User: How does this starting nanobody sit on its target, a PH domain-containing protein from the Bacteroidota/Chlorobiota group?

Target: MADESEQEYQAWQEDIQYLVDVLKESFESTDASYYQDDLNNILYVELEGLDDYSDEEITEIAKPILEELDLDFEDIFLLPKNV

Starting nanobody: EVQLVESGGGLVQPGRSLTLSCAASGFTVSDYLMGWYRQAPGKQRELVALILGDSPLYADSVKGRFTISRDNAKNSIYLQMNSLRPEDTALYYCAKFRIISGSRGIVASYYWGQGTQVTVSS

The predicted pose of the binder on its target:
């Protein structure tokens, strides 16, 4: 049981890291990280260079990625990094 | 016009407390993701705390010592900083994020103020 929970946790972290990696590549970002609010099931993804994009460009790039990967978060926020 | 004005910084001894304030105009703080960032000399600007509604998030380095809060009547957010350490020395910025609604595809752009200096030294 502890092993199953640890395997599920590792798989979940790999899914998050994959999402972060895809976002990093799609925004041509040089540095990305994430923070989780487990209590409220929120993911924050920090992306260097995000502030170079308009809100419309960010939506056009990010929305299909978030919809396709469909991770089980209440909200996912993209934040600029190193501004 | 969106404006964010930080205040409350100063020079304090280690172990003391400060409260930072961020007065907002041109928008309603309760409608947005708000936060505090800081930049220490020679370092990149880093996240300190976020607040969305009543849901705060903290960087690991400040958990248990700092508390972010919101006062809707004053259209302001605050950062209560307790047990201050020399490594907390930085220019502290208030940030406003614009949440673009979508199915889990929430996108933020931001504004920030000019910052308020906190210096923790013996």
């Amino acid at each position: 049981m502890a092993d199953e929970s640890e395997q599920e946790y590792q798989a979940w972290q790999e899914d998050i890291q994959y999402l972060v990696d895809v976002l990093k590549e799609s925004f041509e970002s040089t540095d990305a990280s994430y923070y989780q609010d487990d209590l409220n099931n929120i993911l924050y993804v920090e992306l260097e260079g995000l502030d170079d994009y308009s809100d419309e460009e960010i939506t056009e790039i990010a929305k299909p990625i978030l919809e396709e990967l469909d991770l089980d978060f209440e909200d996912i926020f993209l934040l600029p990094k190193n501004v | 016009e969106v404006q964010l004005v930080e205040s409350g910084g100063g020079l304090v001894q280690p172990g003391r407390s400060l409260t930072l304030s961020c007065a907002a105009s041109g928008f309603t703080v309760s409608d947005y993701l708000m936060g505090w960032y800081r930049q220490a000399p020679g370092k990149q600007r880093e996240l300190v705390a976020l607040i969305l509604g009543d849901s705060p998030l903290y960087a690991d380095s400040v958990k248990g010592r700092f508390t972010i809060s919101r006062d809707n009547a004053k259209n302001s957010i605050y950062l209560q900083m307790n047990s201050l350490r020399p490594e907390d020395t930085a220019l502290y910025y208030c940030a406003k994020f614009r949440i673009i609604s979508g199915s889990r595809g929430i996108v933020a752009s931001y504004y920030w103020g000019q910052g308020t200096q906190v210096t923790v030294s013996s």

Model: All structures and binding outcomes here are computed predictions, with no assay behind them. Numbering runs sequentially along each chain, without an antibody scheme.

The binder's Leu33, Leu47, Leu50, Leu52, Leu57, Phe97 and Ile99 cover a strand surface formed by target Tyr35, Tyr44, Phe77 and Leu79. In CDR2, Ser55 hydrogen-bonds to target Asp37 and Asn40. In CDR3, Arg98 and Ser109 engage Asp55 on a target helix, while the framework meets the target's terminal Asn82 and Val83.

User: The first mutant combines Leu52→Tyr in CDR2 with Ile99→Ser and Ile100→Thr in CDR3. Leu52 and Ile99 touch target Phe77, and Ile100 touches target Asp55. I need a binder at least as good as the start. Does this clear that bar?

Model: Yes, it is predicted to surpass it, and becomes the incumbent, the design that further edits build on. Tyr52 keeps target Phe77 and adds Ile42, while Ser99 and Thr100 make no stable contact. The larger ring may cover the hydrophobic surface better, though no edit is isolated.

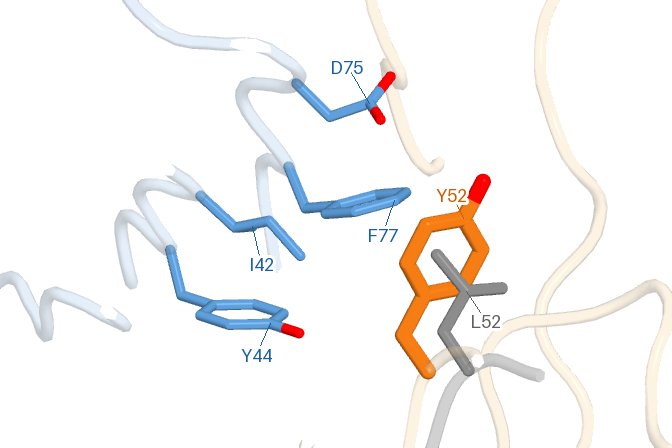
Leu52→Tyr, with the old side chain gray, the new one orange, and target Ile42, Tyr44, Asp75 and Phe77 blue. The close-ups each come from a single predicted structure, whose polar contacts are dashed; the discussion ignores those that don't recur across predictions.

User: CDR2's Leu57 rests against target Tyr35 and Tyr44. How does Leu57→Val change affinity?

Model: It probably raises it, by prediction, so Val57 is kept. Valine retains target Tyr44, while binder Leu47 gains target Tyr35 and Glu46, and binder Leu50 gains target Leu79. A shorter side chain may let its neighbours settle closer.

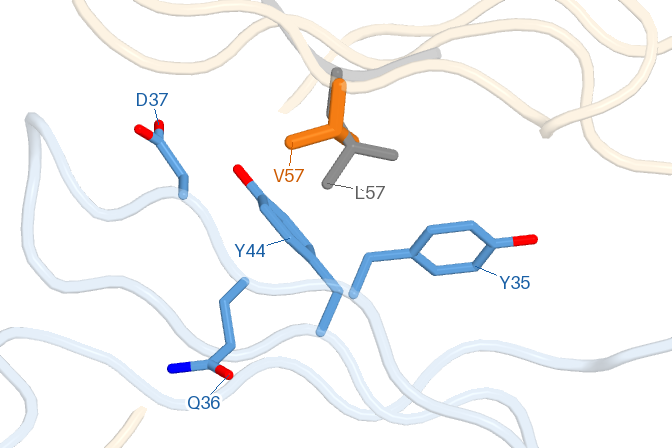
Leu57→Val beside target Tyr35, Asp37 and Tyr44.

User: In CDR2, Gly53 has no steady partner and Ser55 hydrogen-bonds to target Asp37; CDR3's Phe97 lies on target Leu79. Do Gly53→Ala, Ser55→Leu and Phe97→Pro together compromise recognition?

Model: Yes, predicted recognition is severely compromised, and the incumbent stays. No reliable bound arrangement emerges, so contacts cannot explain why. Losing a hydrogen bond and replacing an aromatic ring with backbone-constraining proline could both contribute.

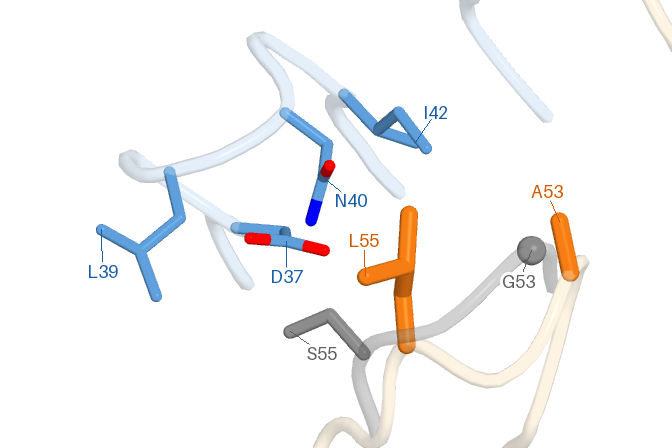
Ser55→Leu and Gly53→Ala with target Asp37, Leu39, Asn40 and Ile42.

User: CDR3's Gly102 has no lasting target contact. What's the binding outcome of Gly102→Ser?

Model: No meaningful shift is predicted, and the incumbent stands. Serine grazes target Glu74 and Asp75, while binder Ser109 loses a backbone hydrogen bond to target Asp55. These changes may offset each other.

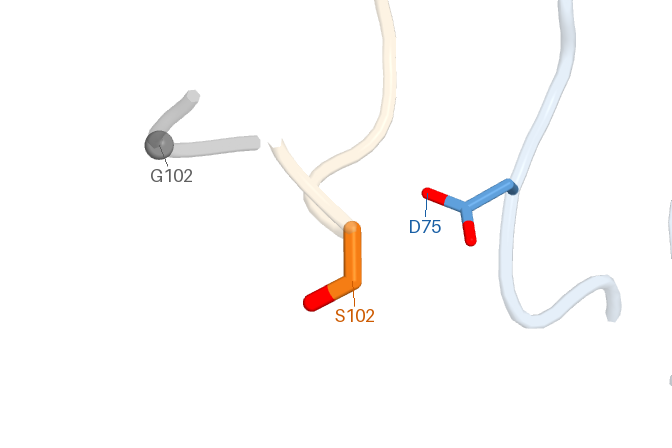
Gly102→Ser near target Asp75, with the old binder laid onto the new pose.

User: Take Ser55→Leu alone, replacing the serine bonded to target Asp37. Is that mutant at least as good as the incumbent?

Model: No, its predicted binding falls short, so it is set aside. Leucine lies against target Asp37 and Leu39, but has no hydroxyl to offer the carboxylate. Nonpolar contact seems a poor substitute for that hydrogen bond.

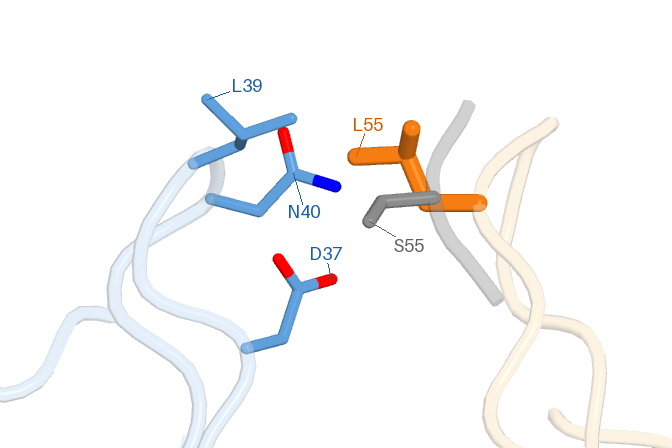
Ser55→Leu beside target Asp37, Leu39 and Asn40.

User: How does Ser55→Arg, at that same contact with target Asp37, change affinity?

Model: It is expected to lower it, so serine stays. Arginine could in principle pair with aspartate, yet here it rests on target Leu39 and Asn40 and the hydrogen bond disappears. It is probably too long for this spot.

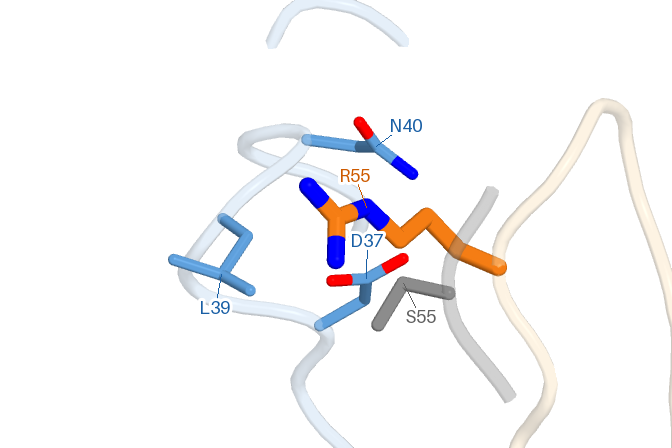
Ser55→Arg beside target Asp37, Leu39 and Asn40.

User: CDR3's Ser103 only brushes target Asp75. Does Ser103→Met compromise recognition?

Model: No, modelled recognition is essentially unaffected, and the edit is not retained. Methionine brushes the same residue, suggesting that this side chain contributes little to the interface.

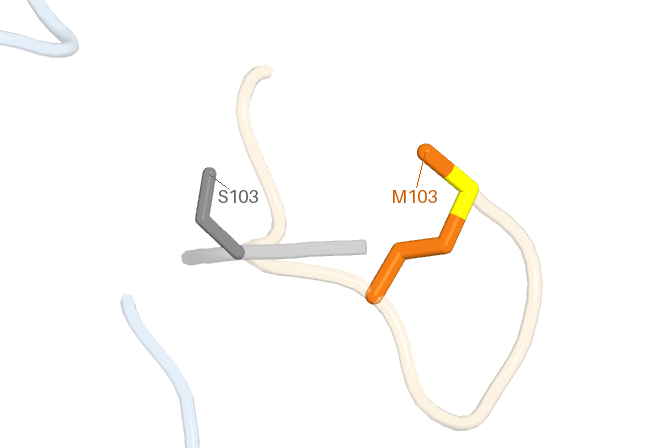
Ser103→Met, with the old binder laid onto the new pose and no target residue close enough to draw.

User: The binder's Leu50, in CDR2, sits against target Tyr44 and Leu79. What's the binding outcome of Leu50→Asn?

Model: A large predicted reduction, so leucine remains. Asparagine hydrogen-bonds to target Tyr35 but gives up both packing contacts. Farther away, binder Arg45 loses its backbone bond to target Val83. A polar amide probably suits this hydrophobic patch poorly and unsettles the surrounding fit.

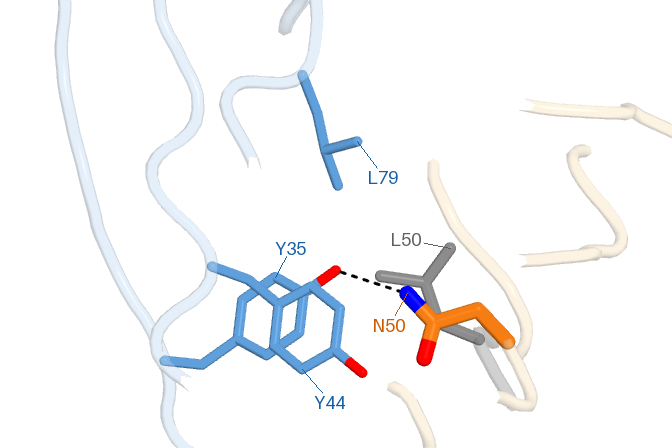
Leu50→Asn among target Tyr35, Tyr44 and Leu79.

User: Consider Ser55→Tyr, Val57→Lys and Gly105→Val. Ser55 bonds to target Asp37, Val57 touches target Tyr44, and CDR3's Gly105 skims target Leu66 and residues 75 to 78. Does this mutant at least match the incumbent?

Model: No, it is predicted to fall far short and is dropped. Tyr55 touches target Asp37 without the hydrogen bond, Lys57 forms a salt bridge with target Glu46, and Val105 meets target Leu66. Binder Leu47 loses target Tyr35 and Glu46. Extra bulk in CDR2 may disturb the fit, but the edits cannot be separated.

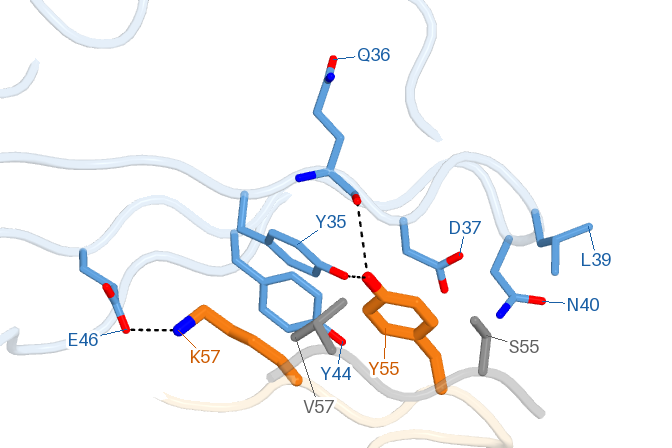
Ser55→Tyr and Val57→Lys with target Tyr35, Asp37, Tyr44 and Glu46.

User: Binder Leu50 contacts target Tyr44 and Leu79. In CDR3, Ala108 contacts target Ile58, and Tyr110 target Pro80 and Val83. How do Leu50→Arg, Ala108→Tyr and Tyr110→Leu together change affinity?

Model: They probably lower it sharply, the prediction says, and none is kept. The mutant cannot be placed on the target with confidence. Burying a charge at binder position 50 is a plausible cause, in line with the asparagine result, though the other edits may matter too.

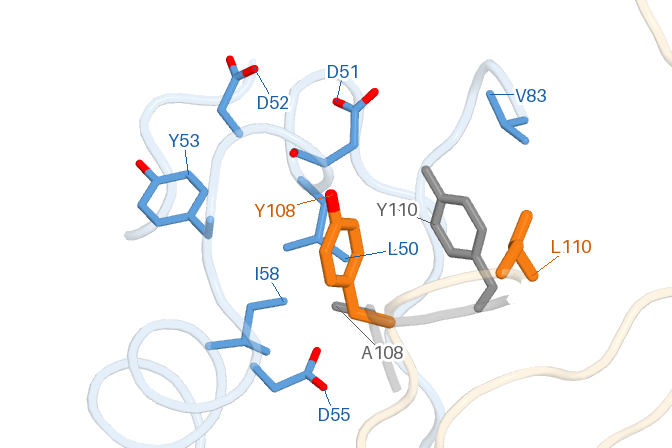
Ala108→Tyr and Tyr110→Leu with target Asp51, Asp55, Ile58 and Val83.

User: CDR2's Pro56 makes no consistent target contact. Does Pro56→Ile compromise recognition?

Model: No, predicted recognition improves, and Ile56 joins the incumbent. It only grazes target Asp37, but neighbouring Ser55 gains contact with target Asn40 and a hydrogen bond to target Tyr44. Removing proline's constraint may let the loop position that serine better.

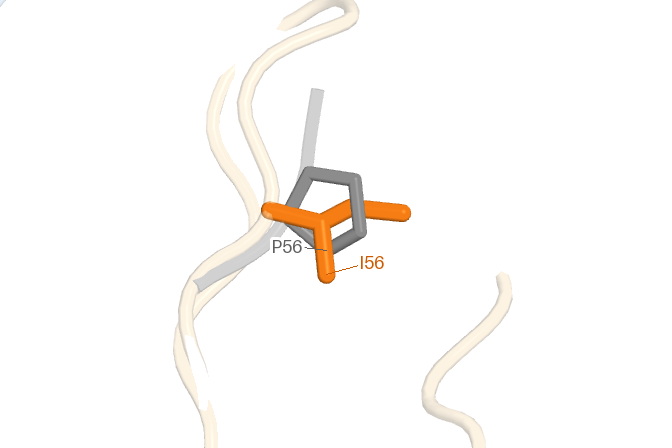
Pro56→Ile, with no target residue close enough to draw.

User: In CDR3, Arg104 lightly touches target Phe73, Glu74 and Ile76; Ile106 skims target Ile58, Ile76 and Leu78; and Ala108 brushes target Asp55, Leu78 and Pro80. What's the binding outcome of Arg104→Gly, Ile106→Leu and Ala108→Arg?

Model: A computed reduction, so the incumbent holds. Gly104 stays marginal, Leu106 meets target Thr59, Ala62 and Leu78, and Arg108 hydrogen-bonds to the backbone of target Asp51 and Tyr53. These added contacts do not explain the decline.

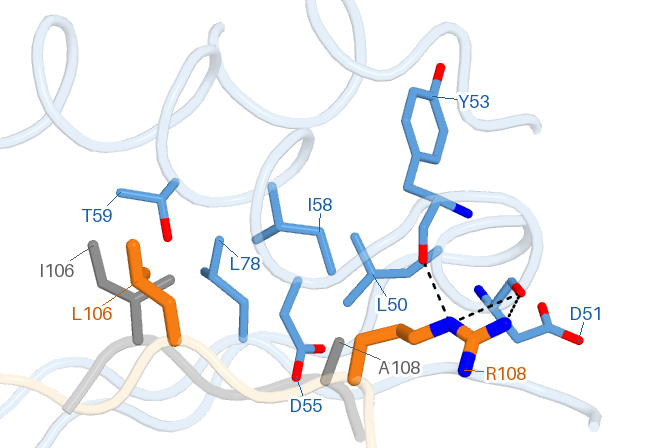
Ala108→Arg and Ile106→Leu with target Asp51, Tyr53, Thr59 and Leu78.

User: Now take Asp54→Glu, Ser103→Gln and Arg104→His. CDR2's Asp54 grazes target Asn40, Ser103 target Asp75, and Arg104 target Phe73, Glu74 and Ile76. Does this mutant clear the incumbent's bar?

Model: Yes, it roughly matches it in predicted binding, without replacing it. Glu54 remains peripheral, Gln103 and His104 make backbone hydrogen bonds to target Asp75, and His104 leans on target Ile76. The contacts leave it unclear why no gain follows.

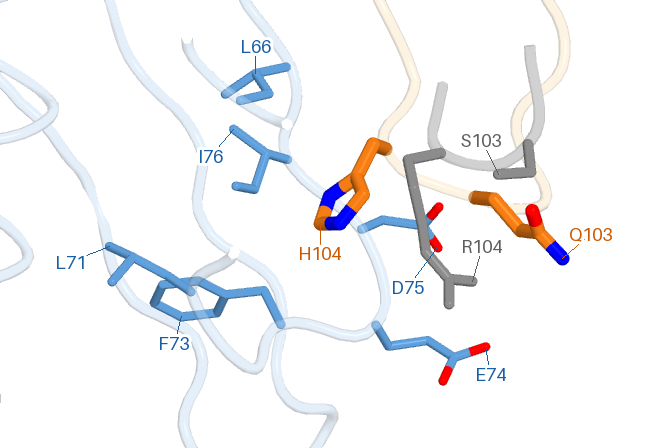
Arg104→His and Ser103→Gln near target Phe73, Glu74, Asp75 and Ile76.

User: Binder Ser55 now bonds to target Asp37 and Tyr44 and touches Asn40. How does Ser55→Met change affinity?

Model: It is expected to lower it greatly, so serine is retained. No dependable complex is predicted. Methionine is longer and lacks the hydroxyl, which again suggests that this site needs a small hydrogen-bonding residue.

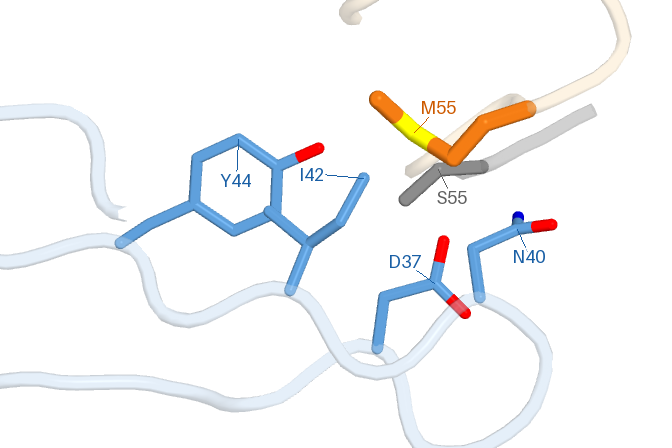
Ser55→Met with target Asp37, Asn40, Ile42 and Tyr44.

User: In CDR3, Gly102 has no stable partner, Val107 skims target Leu78, and Tyr110 rests on target Pro80. Do Gly102→Ser, Val107→Ser and Tyr110→Met compromise recognition?

Model: No, modelled recognition improves, and all three carry forward. Ser107 hydrogen-bonds to target Asp55, Met110 keeps target Pro80, and Ser102 has no steady contact. Framework Tyr37 also gains target Val83. A hydroxyl beside the aspartate may help, and Gly102→Ser alone is neutral in an earlier mutant, but the credit cannot be assigned.

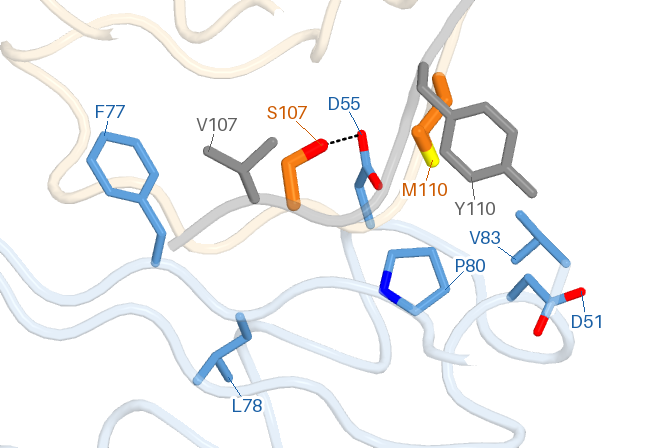
Val107→Ser and Tyr110→Met with target Asp55, Leu78, Pro80 and Val83.

User: CDR3's Ile106 now lies against target Ile58. What's the binding outcome of Ile106→Tyr?

Model: A predicted improvement, giving a new incumbent. Tyr106 makes a backbone hydrogen bond with target Thr59 and nestles against Thr59, Leu66 and Leu78. Its ring appears to span the space between helix and strand better than isoleucine does.

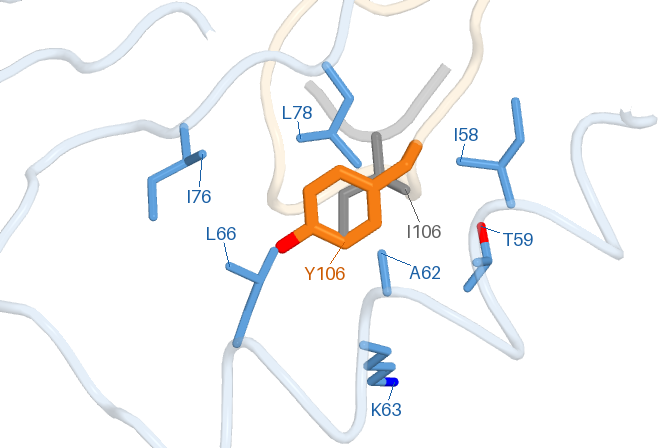
Ile106→Tyr among target Ile58, Thr59, Leu66 and Leu78.

User: Binder Val57 contacts target Tyr35 and Tyr44. In CDR3, Thr100 grazes target Phe77, and Ser101 target Asp75 and Phe77. Is a mutant with Val57→Met, Thr100→Phe and Ser101→Tyr at least as good as the incumbent?

Model: No, its computed binding falls far short, and it is discarded. Met57 adds target Glu46, but neither new ring makes more than glancing contact. Binder Leu33 loses target Tyr44, and framework Tyr37 and Gln44 lose links to target Val83 and Asn82. A longer residue at 57 may shift the binder, though the rings could share the blame.

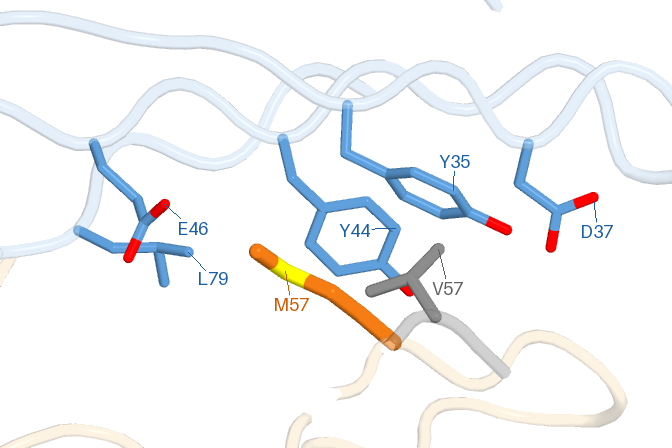
Val57→Met with target Tyr35, Tyr44 and Glu46.

User: Which design comes out best overall?

Model: The incumbent carrying Leu52→Tyr, Pro56→Ile, Leu57→Val, Ile99→Ser, Ile100→Thr, Gly102→Ser, Ile106→Tyr, Val107→Ser and Tyr110→Met. It is predicted to bind far better than the start, with a confidently modelled interface.

Final nanobody: EVQLVESGGGLVQPGRSLTLSCAASGFTVSDYLMGWYRQAPGKQRELVALIYGDSIVYADSVKGRFTISRDNAKNSIYLQMNSLRPEDTALYYCAKFRSTSSSRGYSASMYWGQGTQVTVSS

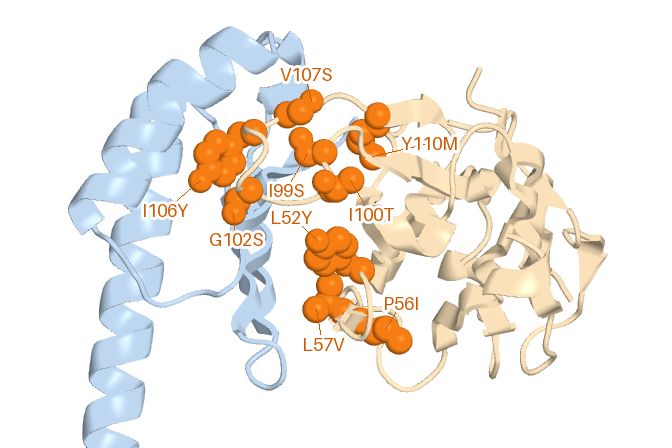
The whole final complex, with the target pale blue, the binder pale orange, and side chains that differ from the start as orange spheres.

User: What does this target want from a binder?

Model: The predictions favor hydrophobic and aromatic cover over the target's strands. Binder Leu33, Leu47, Leu50, Tyr52, Val57 and Phe97 supply it across target Tyr35, Ile42, Tyr44, Phe77 and Leu79. In CDR2, they favor compact valine at 57, isoleucine over proline at 56, and a small serine at 55 bonding to target Asp37 and Tyr44.

In CDR3, they favor tyrosine at 106 between helix and strand, with Arg98, Ser107 and Ser109 as polar partners for target Asp55. Binder Ser102 ends up bonded to target Asp75, Met110 covers target Pro80, and the framework holds target Asn82 and Val83.

They argue against larger residues at binder position 55, polar or charged ones at 50 and, less certainly, long ones at 57. Extra contacts around 103 and 104 bring no clear predicted gain, and a new hydrogen bond or salt bridge appears to be a poor trade when it costs packing on the strands.